How does a small protein hold on to a surface where acids, bases and hydrophobic side chains lie close together? Covering a hydrophobic patch is usually favorable, but covering a charge means stripping away its water, a cost that something has to repay. That is the problem posed by the helices and loops of our site on PhoE, a broad specificity phosphatase from Pseudonocardiaceae.

Here is the target: MRLHLLAHAATTASRHARFPADEPLDDGGRRAASALAGVLAPPELLWCGPTRRCRETAELALPGRPVDGDAPAEPDPGAWVGRAPDDLAVEDPATLQAWLTDPDAAPPRGESLGALLGRVGAWMDALPRTDRAVVLAVVDPPVVRAAVAHALGAGPPGAWRVDVAPLSRCVLTGGDGRWNLRLG

And here is the starting design, a minibinder of 66 residues: SEADRREARRIQRYLISEGILRPVDIDTTMGGKRLSMFLVTDKPPTPEQRRLIQRLLEARRRVAAE

Predicted complex (target, then binder):
């Protein structure tokens, strides 16, 4: 299997470094996603995360292409929705530090990095190892980070070292719990 | 802007040197921008240092919005 992960295009939350709610793409994000139309090779399967930003990205980048399945959701931000990490660093430094350093720590009423890594990894490993399946999954950046960390066996610290820009693409090859990161 | 990045870095370095902030050995990205993380310490800031914290937050918001 060849799994292409496409990060959604920019939103206002992306632009302001905030934990997202369900914001739509901003104007720049819409233009950038539309510019992929006719440029992306059509996938055999198109999967999409549940957020408005993922759905809009998929529609603009692959106009008229029906979604074939669900991709993993981003981690639940819980009480941190709409908050910037800088504001939390001032207002509640101990809780932010725990979240940054302990994979089991979560935003209040939210989801930890460890839980995200577990469910993204399980989703990847449930995918069949086929020689010809090309899947494009439109997802949120934390899902890309978790997927790369899972493929490399890097764990939670490795996920923090993966930078994901809007509309970046990541290619993972494999299935059945064996994955390679493809560069180039 | 680069001016905003320089202002933020200058203020952050100063506040770290004064013990008001401490660095975190993890960067975070929101919207594709990498920003160095920090945490406020238990040391009480002076009124001027409180104003600098606000300026730091504002400069970093402008960088993130780029």
């Amino acid at each position: 299997m060849r799994l292409h992960l496409l990060a959604h295009a920019a939103t206002t939350a992306s632009r302001h470094a905030r934990f997202p709610a369900d914001e739509p793409l901003d104007d720049g994000g819409r233009r950038a996603a539309s510019a992929l139309a006719g440029v992306l090779a059509p996938p055999e399967l198109l999967w999409c995360g549940p957020t408005r930003r993922c759905r809009e990205t998929a529609e603009l980048a692959l106009p008229g292409r029906p979604v074939d399945g669900d991709a993993p959701a981003e981690p639940d931000p819980g009480a941190w929705v709409g908050r910037a990490p800088d504001d939390l660093a001032v207002e509640d430094p101990a809780t932010l530090q725990a979240w940054l350093t302990d994979p089991d720590a979560a935003p209040p009423r939210g989801e930890s990095l460890g839980a995200l890594l577990g469910r993204v990894g399980a989703w990847m490993d449930a995918l069949p190892r086929t020689d010809r399946a090309v899947v494009l999954a439109v997802v949120d950046p934390p899902v890309v980070r978790a997927a790369v960390a899972h493929a490399l066996g890097a764990g939670p610290p490795g996920a923090w070292r993966v930078d994901v820009a809007p509309l970046s693409r990541c290619v993972l090859t494999g299935g059945d719990g064996r994955w390679n990161l493809r560069l180039g | 802007s680069e001016a905003d990045r320089r202002e933020a870095r200058r203020i952050q370095r100063y506040l770290i040197s004064e013990g008001i902030l401490r660095p975190v050995d993890i960067d975070t990205t929101m919207g594709g921008k990498r920003l160095s993380m920090f945490l406020v310490t238990d040391k009480p800031p002076t009124p001027e240092q409180r104003r600098l914290i606000q300026r730091l937050l504002e400069a970093r918001r402008r960088v993130a919005a780029e």

Every structure and outcome you will meet is a computer prediction of binding, with nothing measured at the bench. Each mutant is built on, and compared with, the best design so far, which I call the incumbent.

We begin with F38R, in a binder loop, which is expected to reduce affinity sharply. Phe38 lies against the target's Asp86 and Ala89, whereas the arginine mutant has no reliable predicted placement. You might think an aspartate would welcome a positive neighbor, but apparently charge cannot replace the ring's packing.

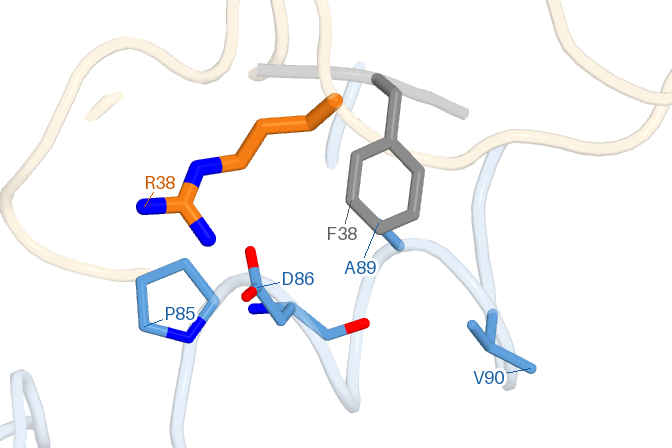
F38R overlaid on the incumbent's pose, with the old side chain gray, the new one orange, and target Pro85, Asp86, Ala89 and Val90 blue. The close-ups each come from a single predicted structure, whose polar contacts are dashed; the text counts only contacts that most of the models share.

M30L, in the binder's first strand, ranks about level with the incumbent. Methionine touches the target's Ala17 and Pro85, and leucine adds its Arg18 and Phe19. Touching more residues brings no predicted advantage here, so Met30 stays.

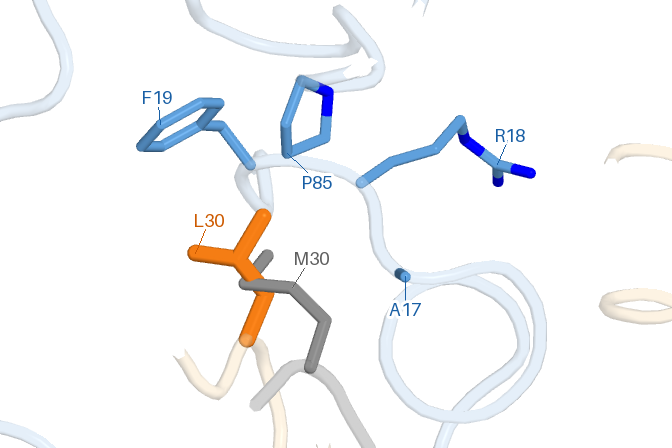
M30L beside target Ala17, Arg18, Phe19 and Pro85.

For A65L, at the end of the binder's second helix, the predicted effect is neutral. Alanine makes a backbone-to-backbone hydrogen bond with target Arg15. Leucine instead rests on target His16, while binder Val24 picks up target Leu100, perhaps an even trade.

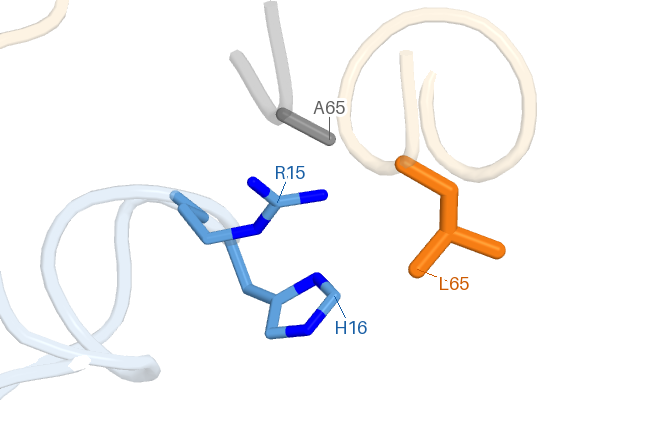
A65L with target Arg15 and His16.

A65Q is expected to leave affinity much as it is. Glutamine keeps the backbone bond to target Arg15 and also reaches His16 next to it. This position seems fairly indifferent to its side chain, and we keep alanine.

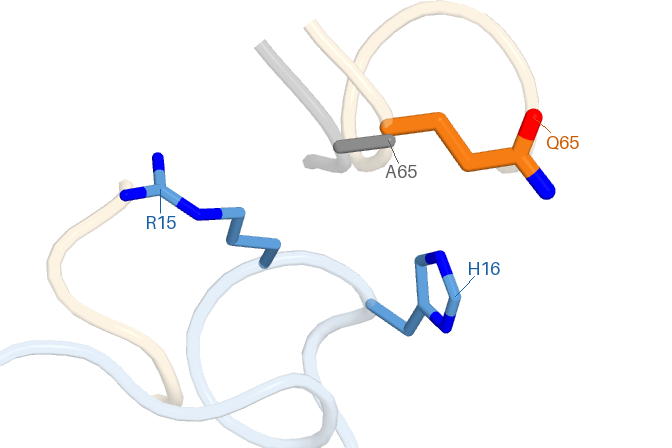
A65Q with target Arg15 and His16.

R60K, in the same helix, is predicted to destabilize the complex. Arg60 both presses against target Asp86 and forms a salt bridge with it, and with lysine the binding geometry becomes uncertain. Since the charge is conserved, I infer that arginine's reach or its flat guanidinium group matters.

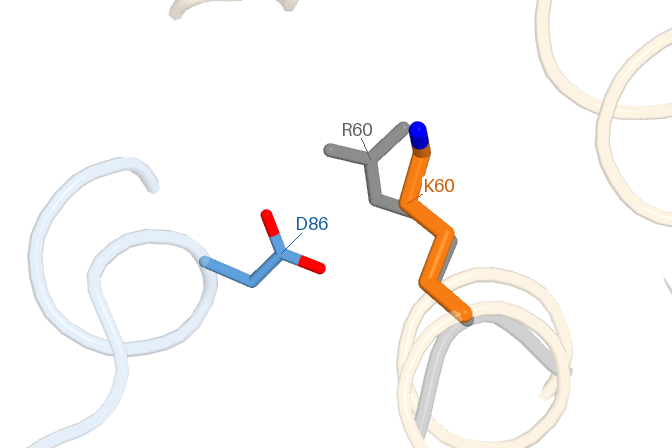
R60K overlaid on the incumbent's pose near target Asp86.

R60A ranks far lower than the incumbent. A methyl group can supply neither the salt bridge nor the long contact with target Asp86, and no dependable complex emerges. The steeper drop suggests that lysine's charge or length preserves part of what arginine offers.

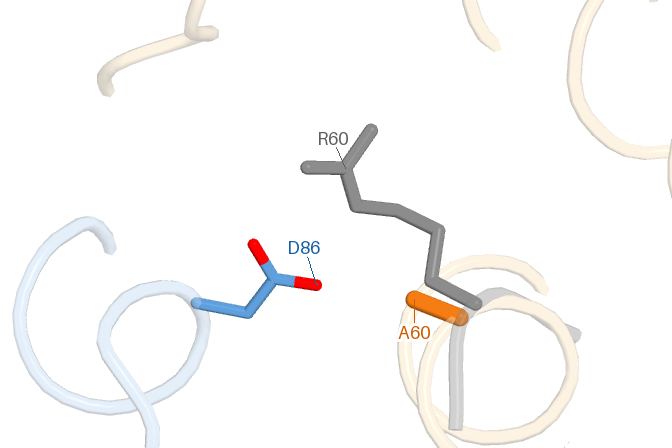
R60A overlaid on the incumbent's pose near target Asp86.

V40K, back in the binder's loop, is expected to enhance affinity greatly. Like valine, lysine hydrogen-bonds through its backbone to target Ala89 and leans on target Val90, which binder Ile53 now touches too. The added positive charge may suit the target's nearby Asp86 and Asp87, although no new salt bridge appears. This mutant becomes the incumbent.

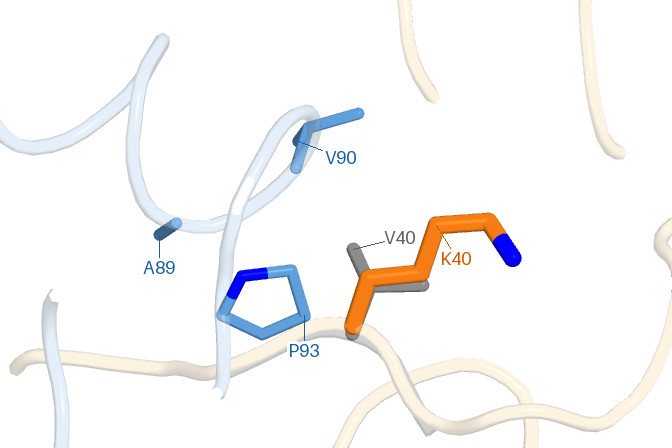
V40K beside target Ala89, Val90 and Pro93.

I53W, in the second helix, is expected to hurt badly. Isoleucine sits against target Val90, but the tryptophan mutant cannot be placed with confidence. The large indole ring may simply be too much for the space.

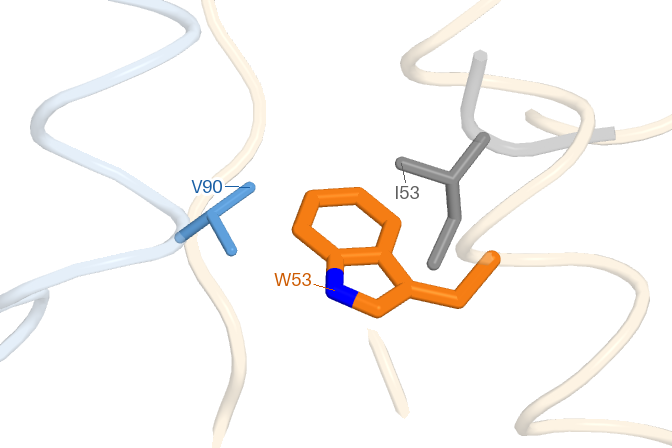
I53W with target Val90.

Further along that helix, A64I is predicted to stabilize the complex. Both alanine and isoleucine contact target His16, and binder Met37 now meets target Pro85 as well. Plausibly the larger, branched side chain covers the histidine more fully. We carry Ile64 forward alongside Lys40.

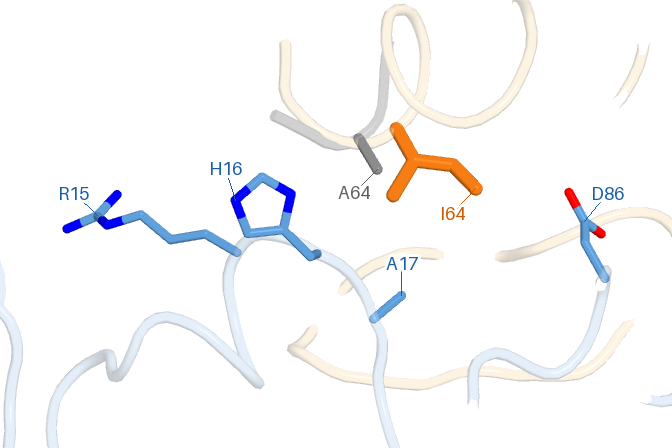
A64I among target Arg15, His16, Ala17 and Asp86.

The predicted effect of F38Q is strongly negative. The loop gives up the ring that covers target Asp86 and Ala89, and the modelled arrangement is no longer trustworthy. Glutamine is neutral, so unwanted charge is unlikely to be the whole story at this position.

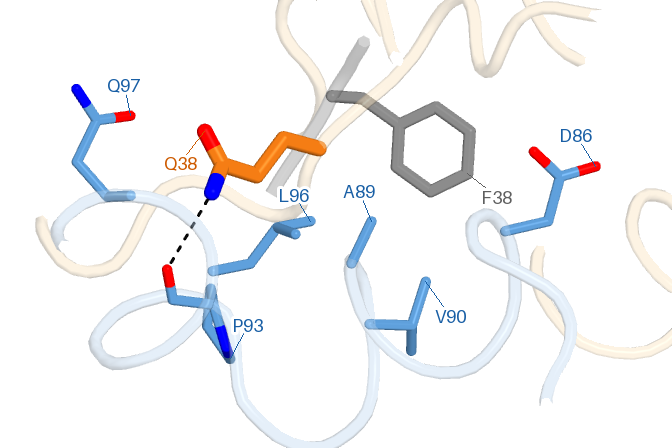
F38Q with target Asp86, Ala89, Val90, Pro93, Leu96 and Gln97.

K33A, in the binder's second strand, ranks far lower. In the incumbent, Lys33 donates a hydrogen bond to the backbone of target Arg15. Alanine cannot, and in a shifted pose it lies against the target's Ala17, Arg18 and Pro85. Elsewhere, binder Arg22 and Thr29 lose their hydrogen bonds to target Gln97 and Asp163, and binder Met30 leaves target Ala17.

In exchange, binder Thr28 meets target Trp99, and binder Asp27 gains a backbone hydrogen bond to target Arg145 but approaches the like charge of target Asp163. My reading is that Lys33 helps hold the whole interface in register.

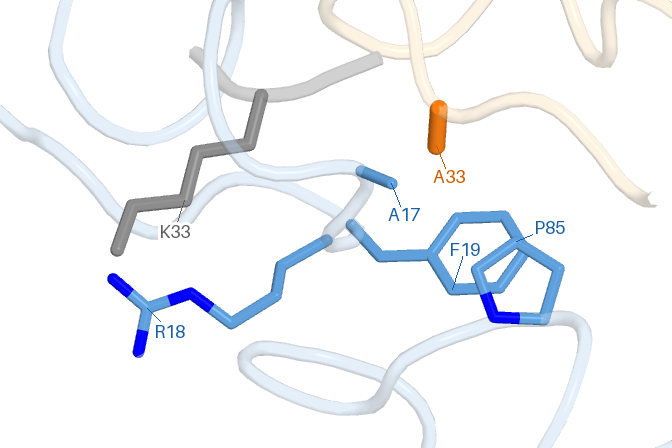
K33A, with the old binder overlaid on the new pose, near target Ala17, Arg18, Phe19 and Pro85.

K40R is expected neither to help nor to hurt. Arginine repeats lysine's backbone bond to target Ala89 and its contact with target Val90. Either long, positive side chain seems to serve in this loop, and Lys40 stays.

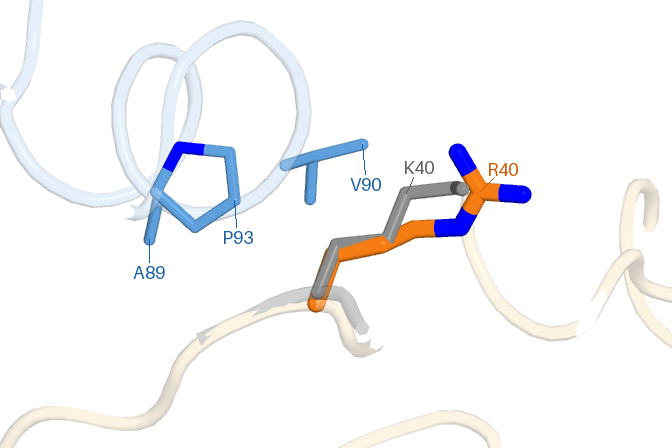
K40R beside target Ala89, Val90 and Pro93.

With I53M, the predicted effect is negative. Methionine still reaches target Val90 from the helix, and binder Ile26 gains target Trp160, but binder Met37 loses target Pro85. These contacts do not clearly explain the drop, though together with tryptophan it suggests a preference for a compact, branched shape.

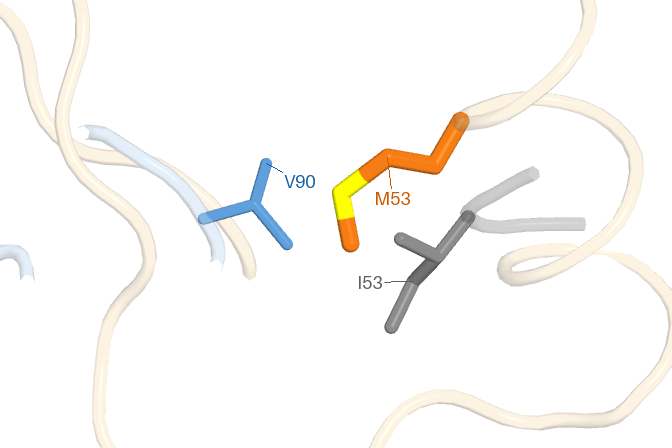
I53M with target Val90.

The substitution F38N is predicted to destabilize the complex severely. With a short amide replacing the ring over target Asp86 and Ala89, no convincing bound structure is found. Arginine, glutamine and asparagine differ in length and charge, so their likely shared shortcoming is the lack of a broad hydrophobic face.

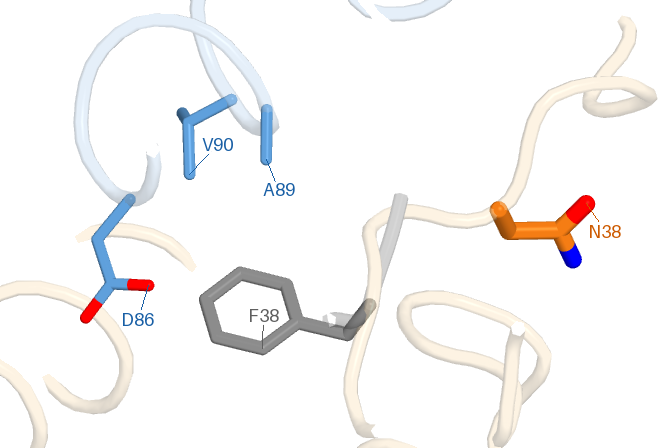
F38N overlaid on the incumbent's pose near target Asp86, Ala89 and Val90.

R61S, in the second helix, is expected to reduce affinity greatly. Arg61 forms a salt bridge with target Asp87, while serine is short and uncharged and leaves the binder's position in doubt. Each of these adjacent target aspartates appears to want its own arginine.

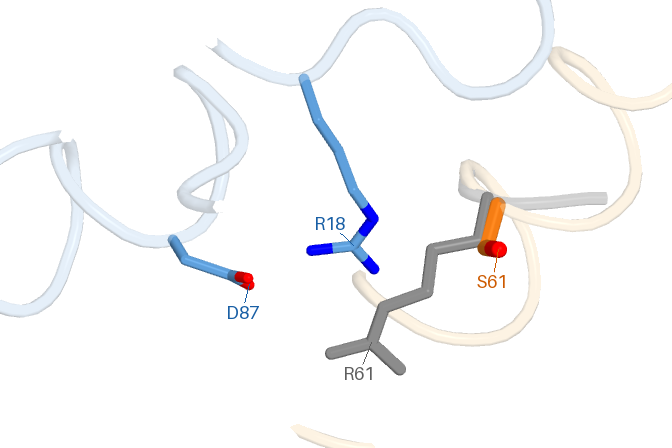
R61S overlaid on the incumbent's pose near target Arg18 and Asp87.

I64Y ranks lower than the incumbent. Tyrosine lies on target Ala17 in place of His16, while binder Ile26 gains target Trp160 and binder Ala65 makes a backbone bond to target Arg15. Those additions apparently do not make up for leaving the histidine, so fit seems to matter more than size at this end of the helix.

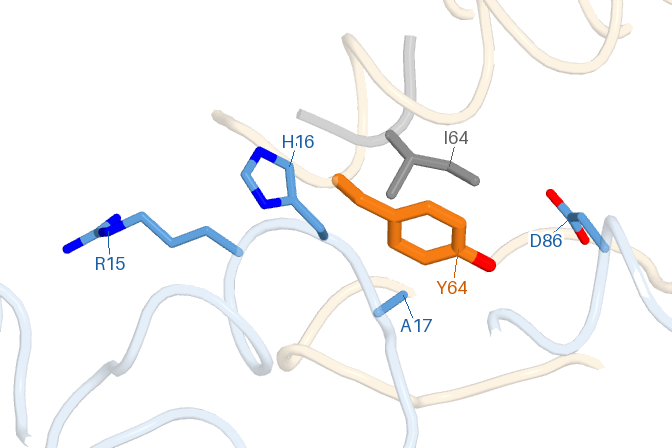
I64Y among target Arg15, His16, Ala17 and Asp86.

For K40D, the predicted effect is heavily negative. Lysine engages target Ala89 and Val90, but the aspartate mutant yields no pose firm enough to interpret. Repulsion from the target's acidic pair is a reasonable inference, and it fits the advantage of lysine and arginine over neutral valine.

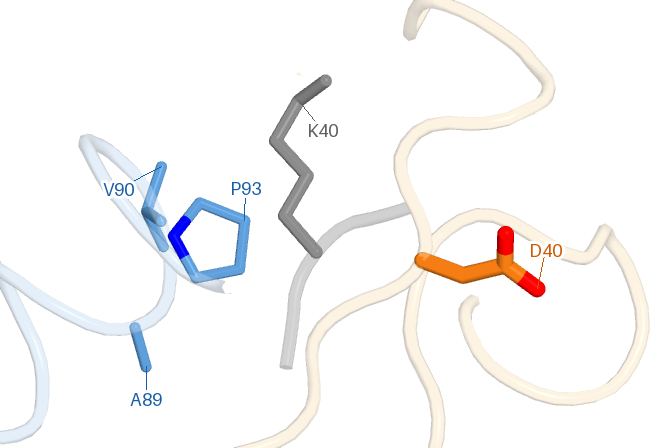
K40D overlaid on the incumbent's pose near target Ala89, Val90 and Pro93.

R34V, in the second strand, is expected to hurt a great deal. Arg34 forms a salt bridge with target Asp163, and the valine mutant has no well-defined binding mode. Valine generally suits strands, which points to the lost charge pair as the likelier cause.

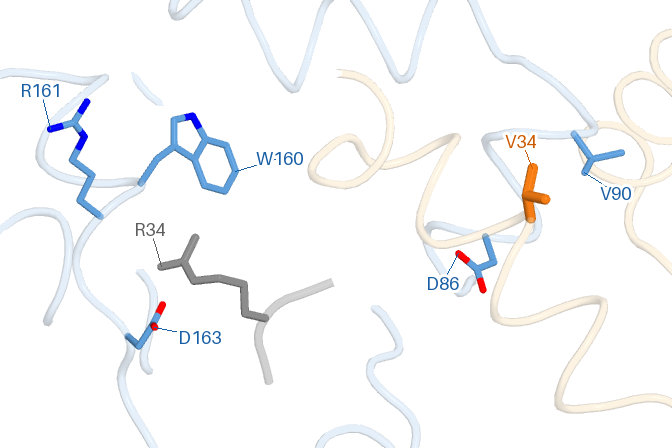
R34V overlaid on the incumbent's pose, with target Asp86, Val90, Trp160, Arg161 and Asp163.

The best design overall, then, carries V40K and A64I. It ranks far higher than the start, and its interface is predicted with confidence.

Here is its sequence: SEADRREARRIQRYLISEGILRPVDIDTTMGGKRLSMFLKTDKPPTPEQRRLIQRLLEARRRVIAE

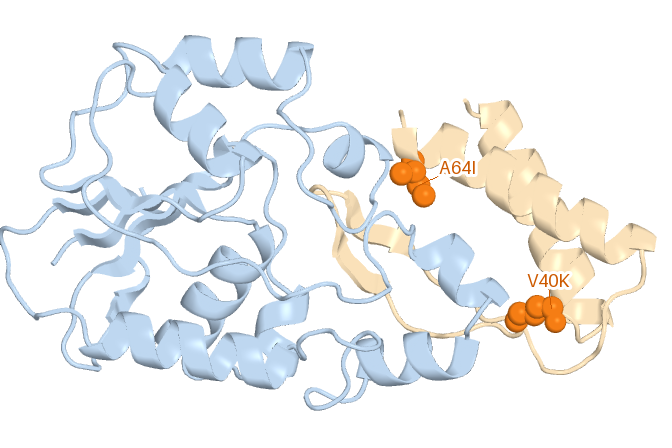
The whole final complex, with the target pale blue, the binder pale orange, and the V40K and A64I side chains as orange spheres.

So what does this target want? The predictions favor answering its acids with arginines: binder Arg60 for target Asp86, Arg61 for Asp87, and Arg34 for Asp163. They also favor binder Lys33 bonding to the backbone of target Arg15, and lysine or arginine at binder position 40, whose backbone pairs with target Ala89.

Among those charges, they favor hydrophobic side chains of a particular shape: binder Phe38 over target Asp86 and Ala89, Ile53 on target Val90, and Ile64 on target His16. Binder positions 30 and 65 tolerate the substitutions tried. What the predictions tell you to avoid in the binder is a polar residue at 38, an acid at 40, tryptophan or methionine at 53, tyrosine at 64, and shortening the basic side chains at 33, 34, 60 and 61, even when, as with lysine at 60, the charge survives.